# An antibody Fv against a DUF1922 domain-containing protein

The starting design was an antibody Fv set against a helix and neighbouring strands of a DUF1922 domain-containing protein from Candidatus Bathyarchaeota archaeon.

Target: MGSTLIIACTRCGGLFLAADGQKTRTCPYCSTRVDVRKAKQVASAKSAFEASEILRDIKSKKGFSRE

Starting design: VH: QVQLPESGPRLVKPSETLSLTCSVSGESVSNDRYDWTWIRQHPGKGLEWIGNIFQEGFSAYSPSLKTRLTISIDTSKNQFYLRLNSATAADTAVYYCARLMVLRRRRRRPGSILDVWGQGTTVTVSS VL: DIVMTQSPLSLPVTPGEPASISCRSSQSLLSSNGNSLLDWYLQKPGQSPQLLIYLASKRFSGVPDRFSGSGSGTYFTLKISRVEAEDVGVYYCMQNKELPLTFGQGTKVEIK

Computed backbone of the complex, before any changes:
């Protein structure tokens, strides 16, 4: 398994995970089929475990702890 | 007292889809400390990881099963699912769902553990 | 994939005596923060696996102190200081450094 990416949807900007080497993933927010190579890579990690934690931290800062 | 009972048909015909449900009680499948896992054990053999489901429906699959496998989650029912298409006799196994707890200290992840397992359900793929 | 190799695969024991199981990984299991991402599980007859040791050496809640884990990087050992009848079953090491998660073949511990 390769790295796991945190990418921004090319249409709505929503952040989600994709596998490194994955060609497309449907955005879970707006349903746009996102080309993973063309999307802005916000972060990456060597494992899905770490990538998921990074995404949780990003969302937590935006939604709960700092408002 | 978190419990993860597996359910679904125990006999599946070859070429049909193997479908299982893990019903989670005592914990929310949405809790951000946890991810959810399927593991199987062939008769007389060891443990084989099948796949994980992470937040917002991102799934990671065993390379050997990836082309036939879907893992999904329904937060409103507090359940997650396994679908394995085109079943063969080689898919006969005990199937476990398990909770993967991320060992978190602030932004660092020191590791993860399978801290709660279901009781397992035997699925036989046979004519 | 990280291959996990256990030895021995079968371990007949006499109650009261020590037991030792080794696990070797094909790649280092060290994380960036220096932890070894290696767990030990026990599957007792007729039961689901249960966690014994995580991060190579830490006992999970409720695990008796006769169980200990050691090792770092690519070679790990689980020891039982005095085997009891309830310790019979199959012991598995597992790495959680990367996907796919991979298990050793298992070591069957039984009373001889």
């Amino acid at each position: 398994m390769g790295s796991t990416l945190i990418i921004a949807c090319t249409r709505c900007g929503g952040l989600f995970l994709a596998a490194d080497g994955q060609k497309t993933r449907t955005c879970p927010y707006c349903s746009t089929r996102v080309d993973v190579r063309k999307a802005k890579q916000v972060a990456s990690a060597k494992s899905a475990f770490e990538a998921s934690e990074i995404l949780r931290d990003i969302k937590s800062k935006k939604g709960f702890s700092r408002e | 007292q978190v419990q993860l009972p597996e359910s679904g048909p125990r006999l599946v015909k070859p070429s049909e889809t193997l479908s299982l449900t893990c019903s989670v009680s005592g914990e929310s499948v949405s809790n951000d400390r946890y991810d959810w896992t399927w593991i199987r054990q062939h008769p007389g053999k060891g443990l084989e990881w099948i796949g994980n489901i992470f937040q917002e429906g991102f799934s990671a699959y065993s390379p050997s099963l990836k082309t036939r496998l879907t893992i999904s989650i329904d937060t409103s029912k507090n359940q997650f699912y396994l679908r394995l298409n085109s079943a063969t006799a080689a898919d006969t196994a005990v199937y476990y769902c398990a909770r993967l707890m991320v060992l978190r200290r602030r932004r660092r992840r020191p590791g993860s553990i399978l801290d709660v397992w279901g009781q397992g359900t035997t699925v036989t793929v046979s004519s | 994939d990280i291959v996990m190799t256990q030895s021995p695969l079968s371990l007949p024991v006499t109650p009261g005596e020590p037991a030792s199981i080794s696990c070797r990984s094909s790649q280092s299991l060290l994380s960036s923060n220096g932890n070894s991402l290696l767990d030990w599980y026990l599957q007792k007859p007729g039961q689901s696996p249960q966690l014994l040791i995580y991060l190579a050496s830490k006992r999970f809640s409720g695990v008796p102190d006769r169980f200990s884990g050691s090792g770092s990087g690519t070679y790990f050992t689980l020891k039982i200081s005095r085997v009891e009848a309830e310790d019979v079953g199959v012991y598995y090491c597992m790495q959680n450094k990367e996907l796919p998660l991979t298990f050793g073949q298992g070591t069957k511990v039984e009373i001889k």

Numbering runs sequentially along each chain, with HC and LC marking the binder's heavy and light chains. All structures were computed, and the effect of each substitution was inferred from the predicted interface rather than measured.

On the helix, target F49 was surrounded by HC F54, HC L100, HC R109, LC L99 and LC L101. Target R56 formed a salt bridge with HC D35 and a backbone hydrogen bond with HC D32. On the strands, HC F58 lay against target T4, L17, A18 and R25. This design was the first baseline.

## The cluster around target F49

Binding under HC G57S + HC Y61H + LC L101M was predicted to be preserved, and the baseline stayed as it was. Methionine kept leucine's contact with target F49, as a flexible hydrophobic side chain might, and LC N96 also came to rest on that ring. HC 57 still grazed target R25, while HC 61 lost a marginal contact with target M1.

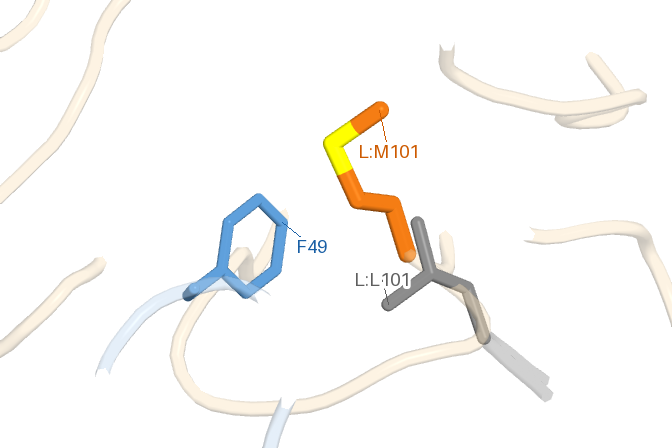
LC L101M beside target F49, with the old side chain in gray, the new one in orange and the target in blue. Dashes in these pictures mark polar contacts in a single prediction; the text counts only contacts that most of the models share.

Against the baseline, the HC F54L + HC E56D + HC R107G candidate lost heavily on predicted affinity. HC F54 had covered target A48, F49 and S52, HC E56 had made a backbone hydrogen bond to target R25, and HC R107 had sat near the like charge of target K61. The candidate could not be placed reliably, so loss of the aromatic ring was only a possible cause.

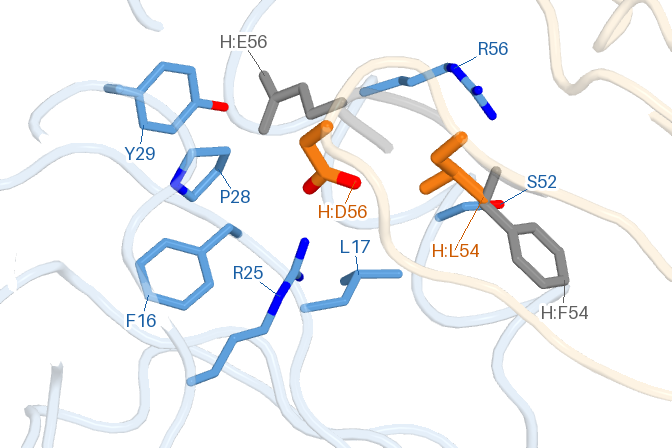
HC E56D + HC F54L, with target residues including L17, R25, S52 and R56.

In the HC D35Q + HC F54L candidate, the binder's modelled hold on the target was far weaker, and no dependable pose emerged. Neutral glutamine could not reproduce the salt bridge to target R56, and leucine offered the helix less surface than phenylalanine. Either could have been responsible.

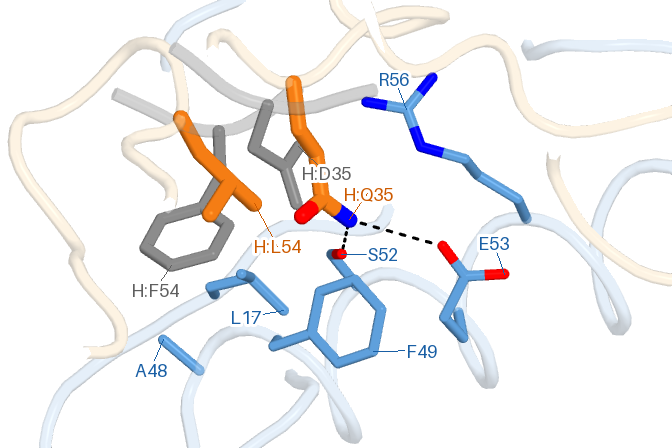
HC F54L + HC D35Q, with target residues including A48, F49, S52 and R56.

The predicted effect of HC R107Y + HC R109E + LC L99Y on binding was strongly negative. HC R109 had rested on target F49, and LC L99 on target M1 and F49. Reversing a charge or adding bulk there may have outweighed any relief of repulsion between HC R107 and target K61, but the new pose was too uncertain to tell.

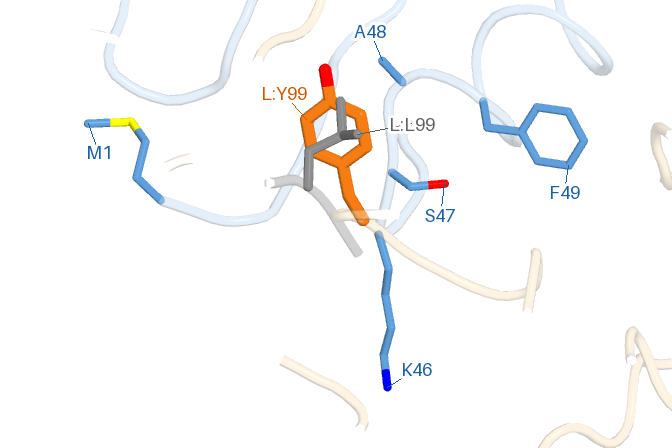
LC L99Y, with target M1, K46, S47, A48 and F49.

## CDR-H2 between the helix and the strands

Binding was modelled for HC Q55L + HC E56D, which helped, and this candidate became the baseline. Glutamine had leaned only on target R56, whereas leucine reached target S52, L55 and R56, a fit suited to its nonpolar surface. Aspartate kept the backbone hydrogen bond to target R25 and added a salt bridge to it. It also contacted target F16 and L17 and hydrogen-bonded to the L17 backbone. Both positions gained contacts, so the credit could not be divided.

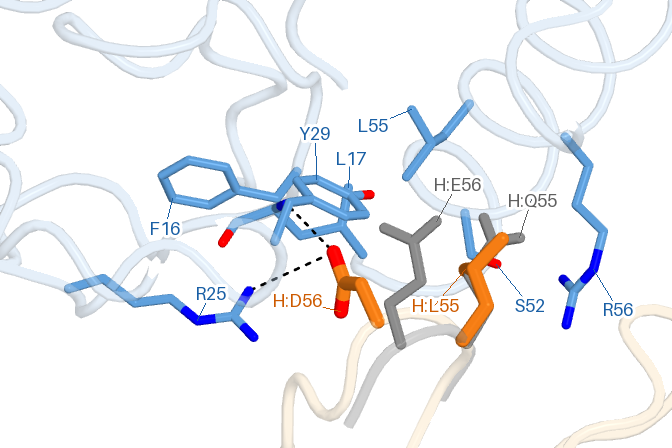
HC E56D + HC Q55L, with target residues including L17, R25, S52, L55 and R56.

In silico, the affinity predicted for HC F54Y + HC L55W declined sharply relative to the baseline. Both substitutions enlarged side chains already lying against the target helix, one by a hydroxyl and the other by a double ring. Crowding was plausible, although there was no trustworthy pose to confirm it.

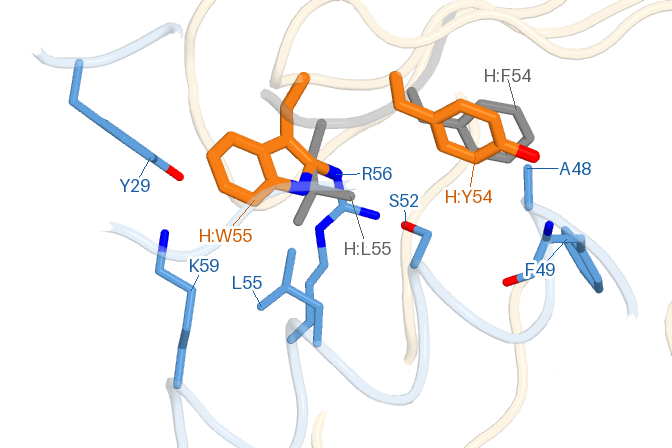
HC L55W + HC F54Y, with target residues including A48, F49, S52, L55 and R56.

Under HC D56E + HC S59A, computed binding was preserved, and the baseline was kept. The longer glutamate traded the salt bridge with target R25 for one with target K59, and moved from target F16 and L17 to P28 and Y29, retaining the backbone hydrogen bond. HC L55 lost target S52, and HC 59 made no lasting contact in either form. The two acids appeared to offer comparable arrangements.

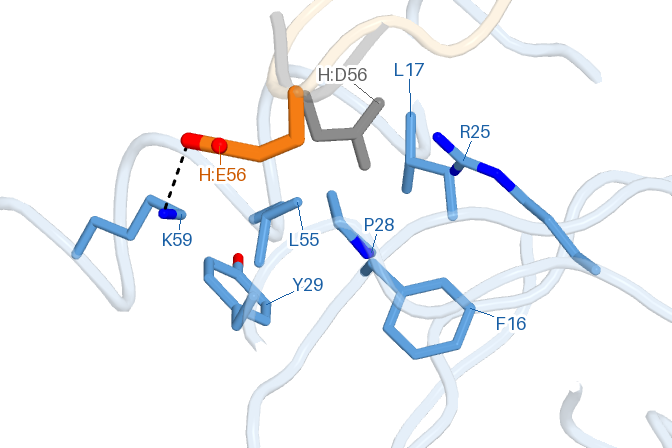
HC D56E, with target residues including L17, R25, P28, Y29 and K59.

The HC L55T + HC Y61A candidate lost to the baseline on predicted affinity. Threonine only brushed target R56, where leucine had covered target S52, L55 and R56, and HC F58 slipped off target R25. HC A61 picked up just a faint contact with target M1. The shorter, more polar residue at HC 55 seemed the likelier cause.

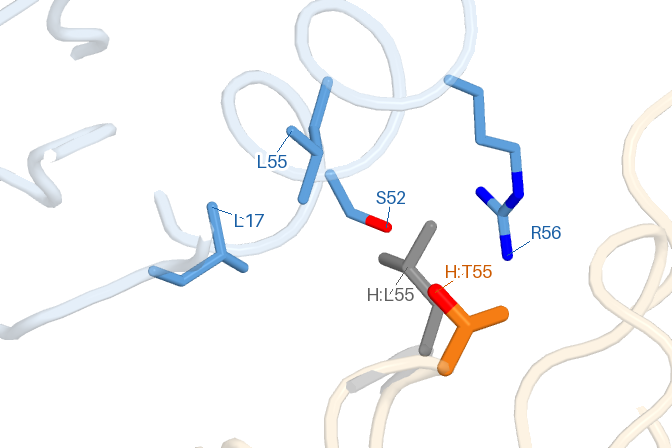
HC L55T, with target L17, S52, L55 and R56.

With HC D56E + HC A60V + LC L37S, the binder's hold was predicted to be stronger, and all three entered the baseline. Glutamate again bridged to target K59 and lay against target P28 and Y29. Valine grazed target A48, LC 37 stayed off the target, and HC F54 lost target S52. Because HC D56E had earlier been part of a tie, the other substitutions may have contributed, though their contacts did not show how.

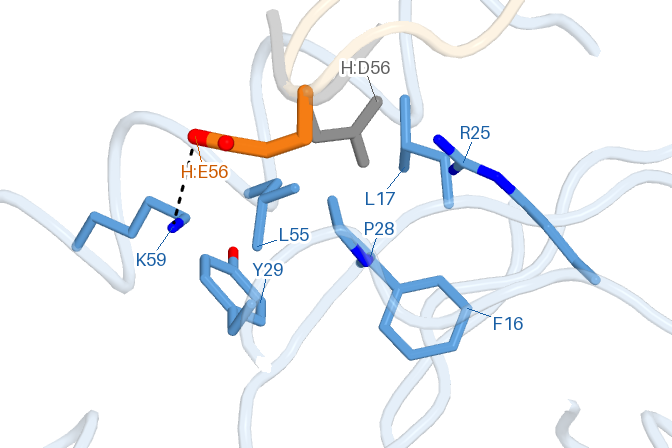
HC D56E, with target residues including F16, R25, P28, Y29 and K59.

## The CDR-H3 arginines and the helix

The computed effect of HC V60S + HC R109K + LC S36Y on binding was strongly negative. HC R109 had lain against target F49 and E53, but lysine held neither, suggesting that arginine's flat guanidinium group offered more than charge alone. HC 60 exchanged a light touch on target A48 for one on M1, and LC 36 had no stable contact before or after. No substitution was isolated as the cause.

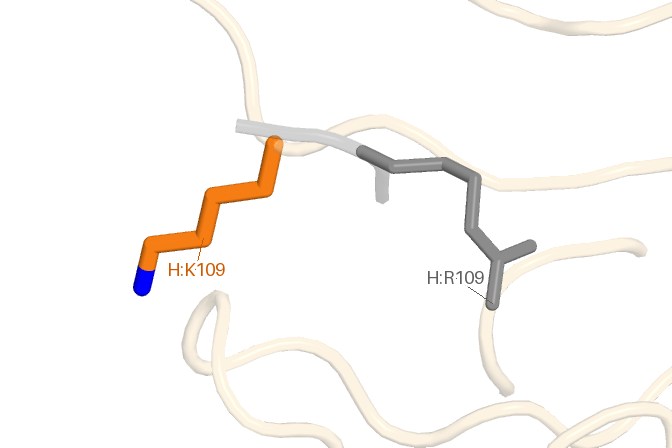
HC R109K, with the old binder laid onto the new pose and no target residue near enough to draw.

Binding was computed for HC G57A + HC R104P + LC N96G, which hurt it. HC R104 had formed salt bridges with target E53 and D57, whereas proline merely skimmed D57, and HC R109 lost target E53 too. LC 96 remained marginal at target F49. Gains elsewhere, including backbone hydrogen bonds from HC A57 to target R25 and HC Y34 to target R56, apparently did not repay the lost charge pairing.

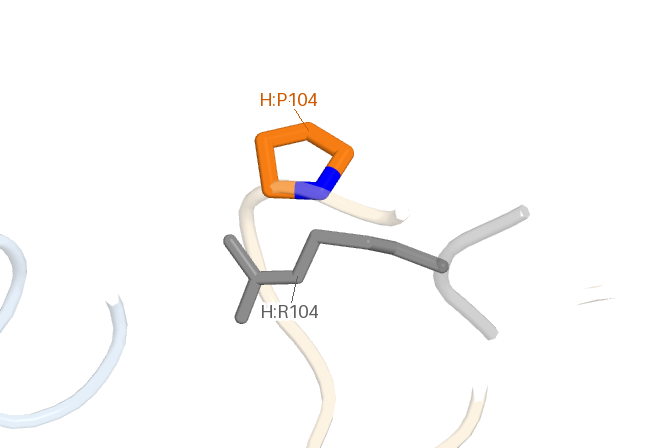
HC R104P, with the old binder overlaid on the new pose and no target residue within drawing distance.

## The CDR-H2 hydrophobic residues and their neighbours

In silico, the expected affinity of HC F54L + HC V60I + LC L101Y fell far below the baseline. Leucine still contacted target A48 and F49, tyrosine still contacted F49, and isoleucine now reached that ring as well. The contacts did not explain the drop, though three reshaped side chains around one ring may have fitted it less well.

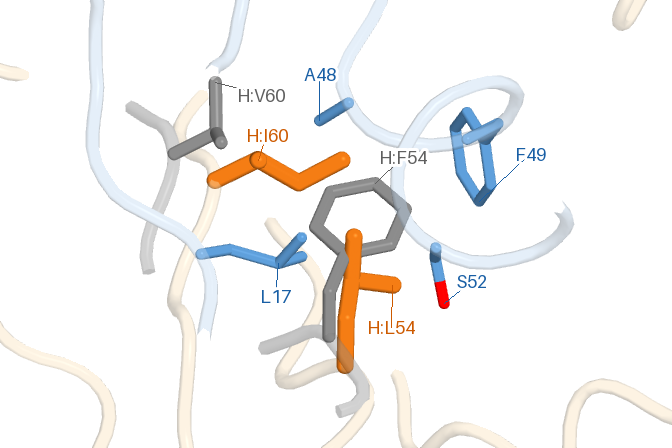
HC F54L + HC V60I, with target L17, A48, F49 and S52.

Predicted binding under HC D32Y + HC F58L was severely impaired, and the binder's position became uncertain. HC D32 had made a backbone hydrogen bond to target R56, while HC F58 had spanned target T4, L17, A18, A19 and R25. Leucine may have been too small for that broad patch, or tyrosine unsuitable near the helix.

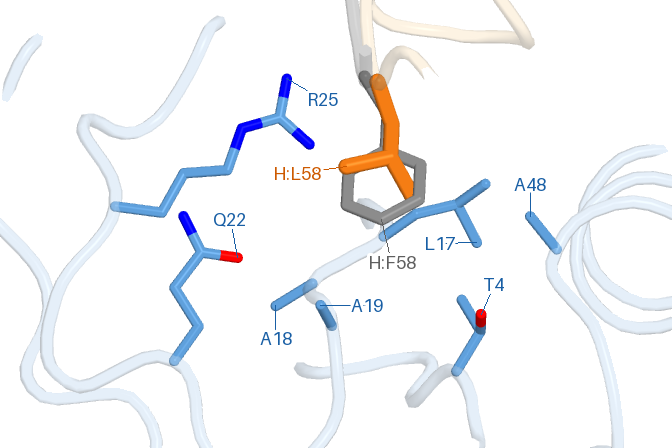
HC F58L, with target residues including T4, L17, A18, A19 and R25.

Against the baseline, HC F54Q + HC G57T lost by a wide margin on modelled affinity. Glutamine hydrogen-bonded to target S52 but gave up the ring's contacts with target A48 and F49. Threonine engaged target R25 and P28, while HC E56 lost its contacts with target R25, P28 and Y29. A polar bond seemed a poor exchange for hydrophobic packing, and threonine may have displaced its neighbour.

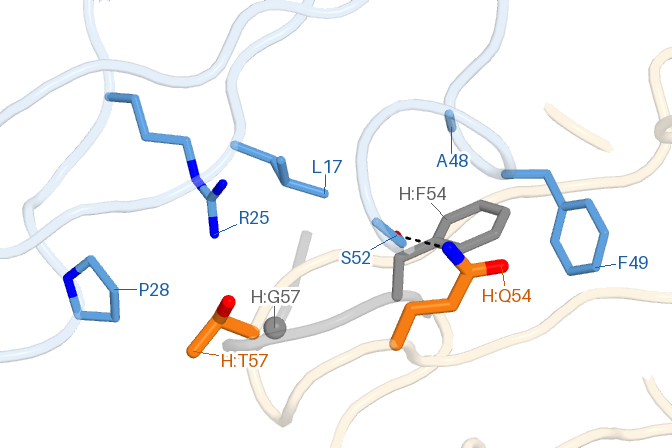
HC F54Q + HC G57T, with target residues including R25, P28, A48, F49 and S52.

In the HC L55I + HC E56D + HC L100A candidate, the predicted hold was much weaker, and the pose shifted. Isoleucine lost leucine's contacts with target L55 and R56, alanine fell short of target F49, and HC R109 left target E53. Aspartate returned to its arrangement with target F16, L17 and R25. Since that had served well before, the hydrophobic losses were the more probable explanation, despite some new contacts along the helix.

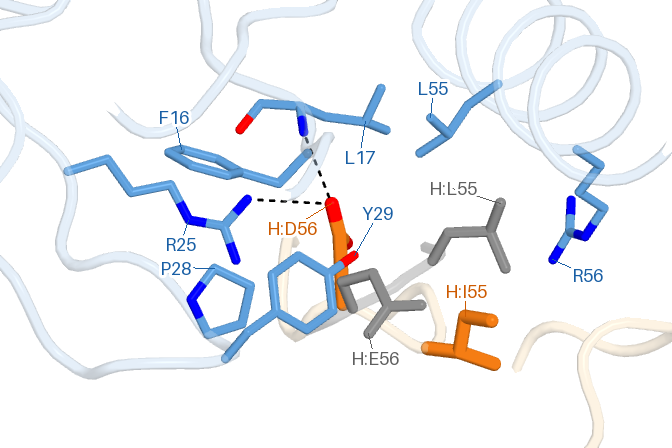
HC E56D + HC L55I, with target residues including F16, L17, R25, L55 and R56.

The effect of HC Y34P + HC L55R + HC F58P on modelled binding was strongly negative, with no credible placement of the binder. The substitutions removed the ring covering the target strands and put a positive charge where leucine had met target R56. HC Y34 had only grazed that arginine, but either proline could also have distorted its loop.

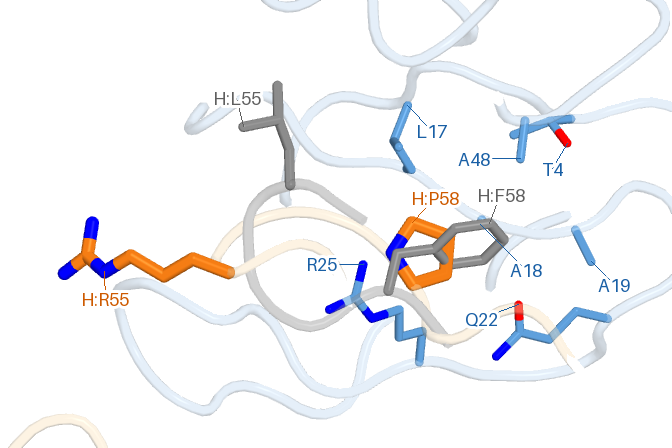
HC F58P + HC L55R laid onto the earlier design's pose, with target residues including T4, L17, A18, A19 and R25.

Binding was predicted for HC L55Q + HC L100I + HC S112G, which hurt it greatly. Glutamine scarcely reached target R56, and neither HC I100 nor HC G112 stayed in contact with target F49. HC E56 moved to target L17, losing target P28, Y29 and the K59 salt bridge. The result again suggested that leucine's shape suited HC 55 and HC 100, without separating the two.

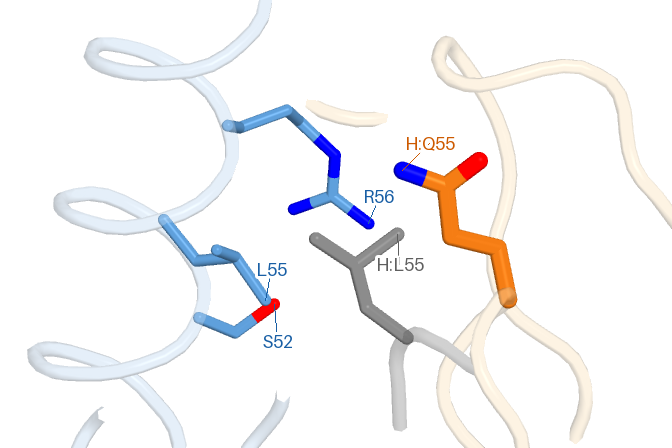
HC L55Q, with target S52, L55 and R56.

## The rim at CDR-H3 and the light chain

In silico, the predicted affinity of HC P110I + LC N33S + LC K97L improved greatly over the baseline, and the substitutions were carried forward. HC 110 and LC 33 made no persistent target contact before or after, and LC 97 only brushed target F49 in both forms. Elsewhere, HC E56 settled against target K59 and LC P100 against target M1, while HC R104 lost its salt bridge to target D57. Direct contacts did not explain the gain; a change in loop conformation was one possibility.

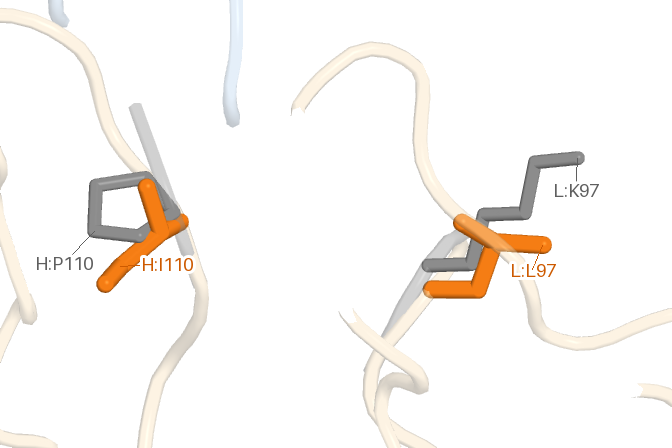
LC K97L + HC P110I, with no target residue close enough to be drawn.

## The interface as a whole

That candidate was the best overall, with a confidently modelled interface and far better predicted binding than the start. It carried HC Q55L + HC A60V + HC P110I + LC N33S + LC L37S + LC K97L, with HC 56 back at glutamate.

Final design: VH: QVQLPESGPRLVKPSETLSLTCSVSGESVSNDRYDWTWIRQHPGKGLEWIGNIFLEGFSVYSPSLKTRLTISIDTSKNQFYLRLNSATAADTAVYYCARLMVLRRRRRRIGSILDVWGQGTTVTVSS VL: DIVMTQSPLSLPVTPGEPASISCRSSQSLLSSSGNSSLDWYLQKPGQSPQLLIYLASKRFSGVPDRFSGSGSGTYFTLKISRVEAEDVGVYYCMQNLELPLTFGQGTKVEIK

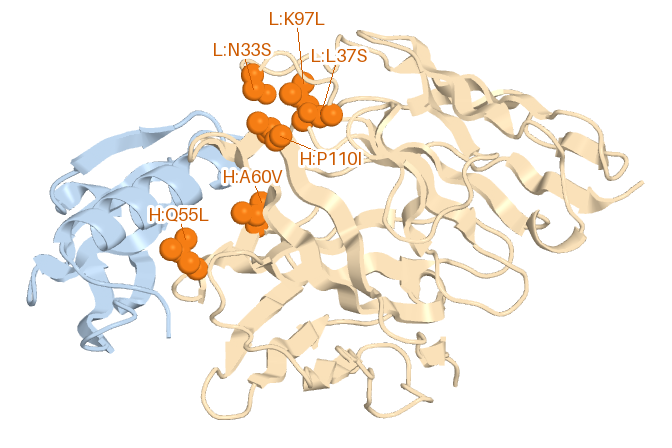
The whole final complex, with the target in pale blue, the binder in pale orange and side chains that differ from the start as orange spheres.

The predictions favored a hydrophobic centre: phenylalanine at HC 54 against target A48 and F49, leucine at HC 55 against target S52, L55 and R56, and phenylalanine at HC 58 across the strands. HC R109, LC L99 and LC L101 also enclosed target F49, while HC W49, V60 and P63 joined LC L99 and P100 around target M1.

Around that centre they favored complementary charges. HC D35 paired with target R56, HC D32 with target R66, HC R104 with target E53, and HC R107 with target D57. HC 56 accepted either acid, with glutamate reaching target K59 and aspartate target R25. Positions with little direct contact were also worth varying.

Because substitutions always came in groups, the warnings were inferences. The predictions disfavored candidates that replaced either CDR-H2 phenylalanine, exchanged HC L55 for a polar, charged, β-branched or much larger residue, or gave up HC D35, HC L100 or the CDR-H3 arginines facing the helix.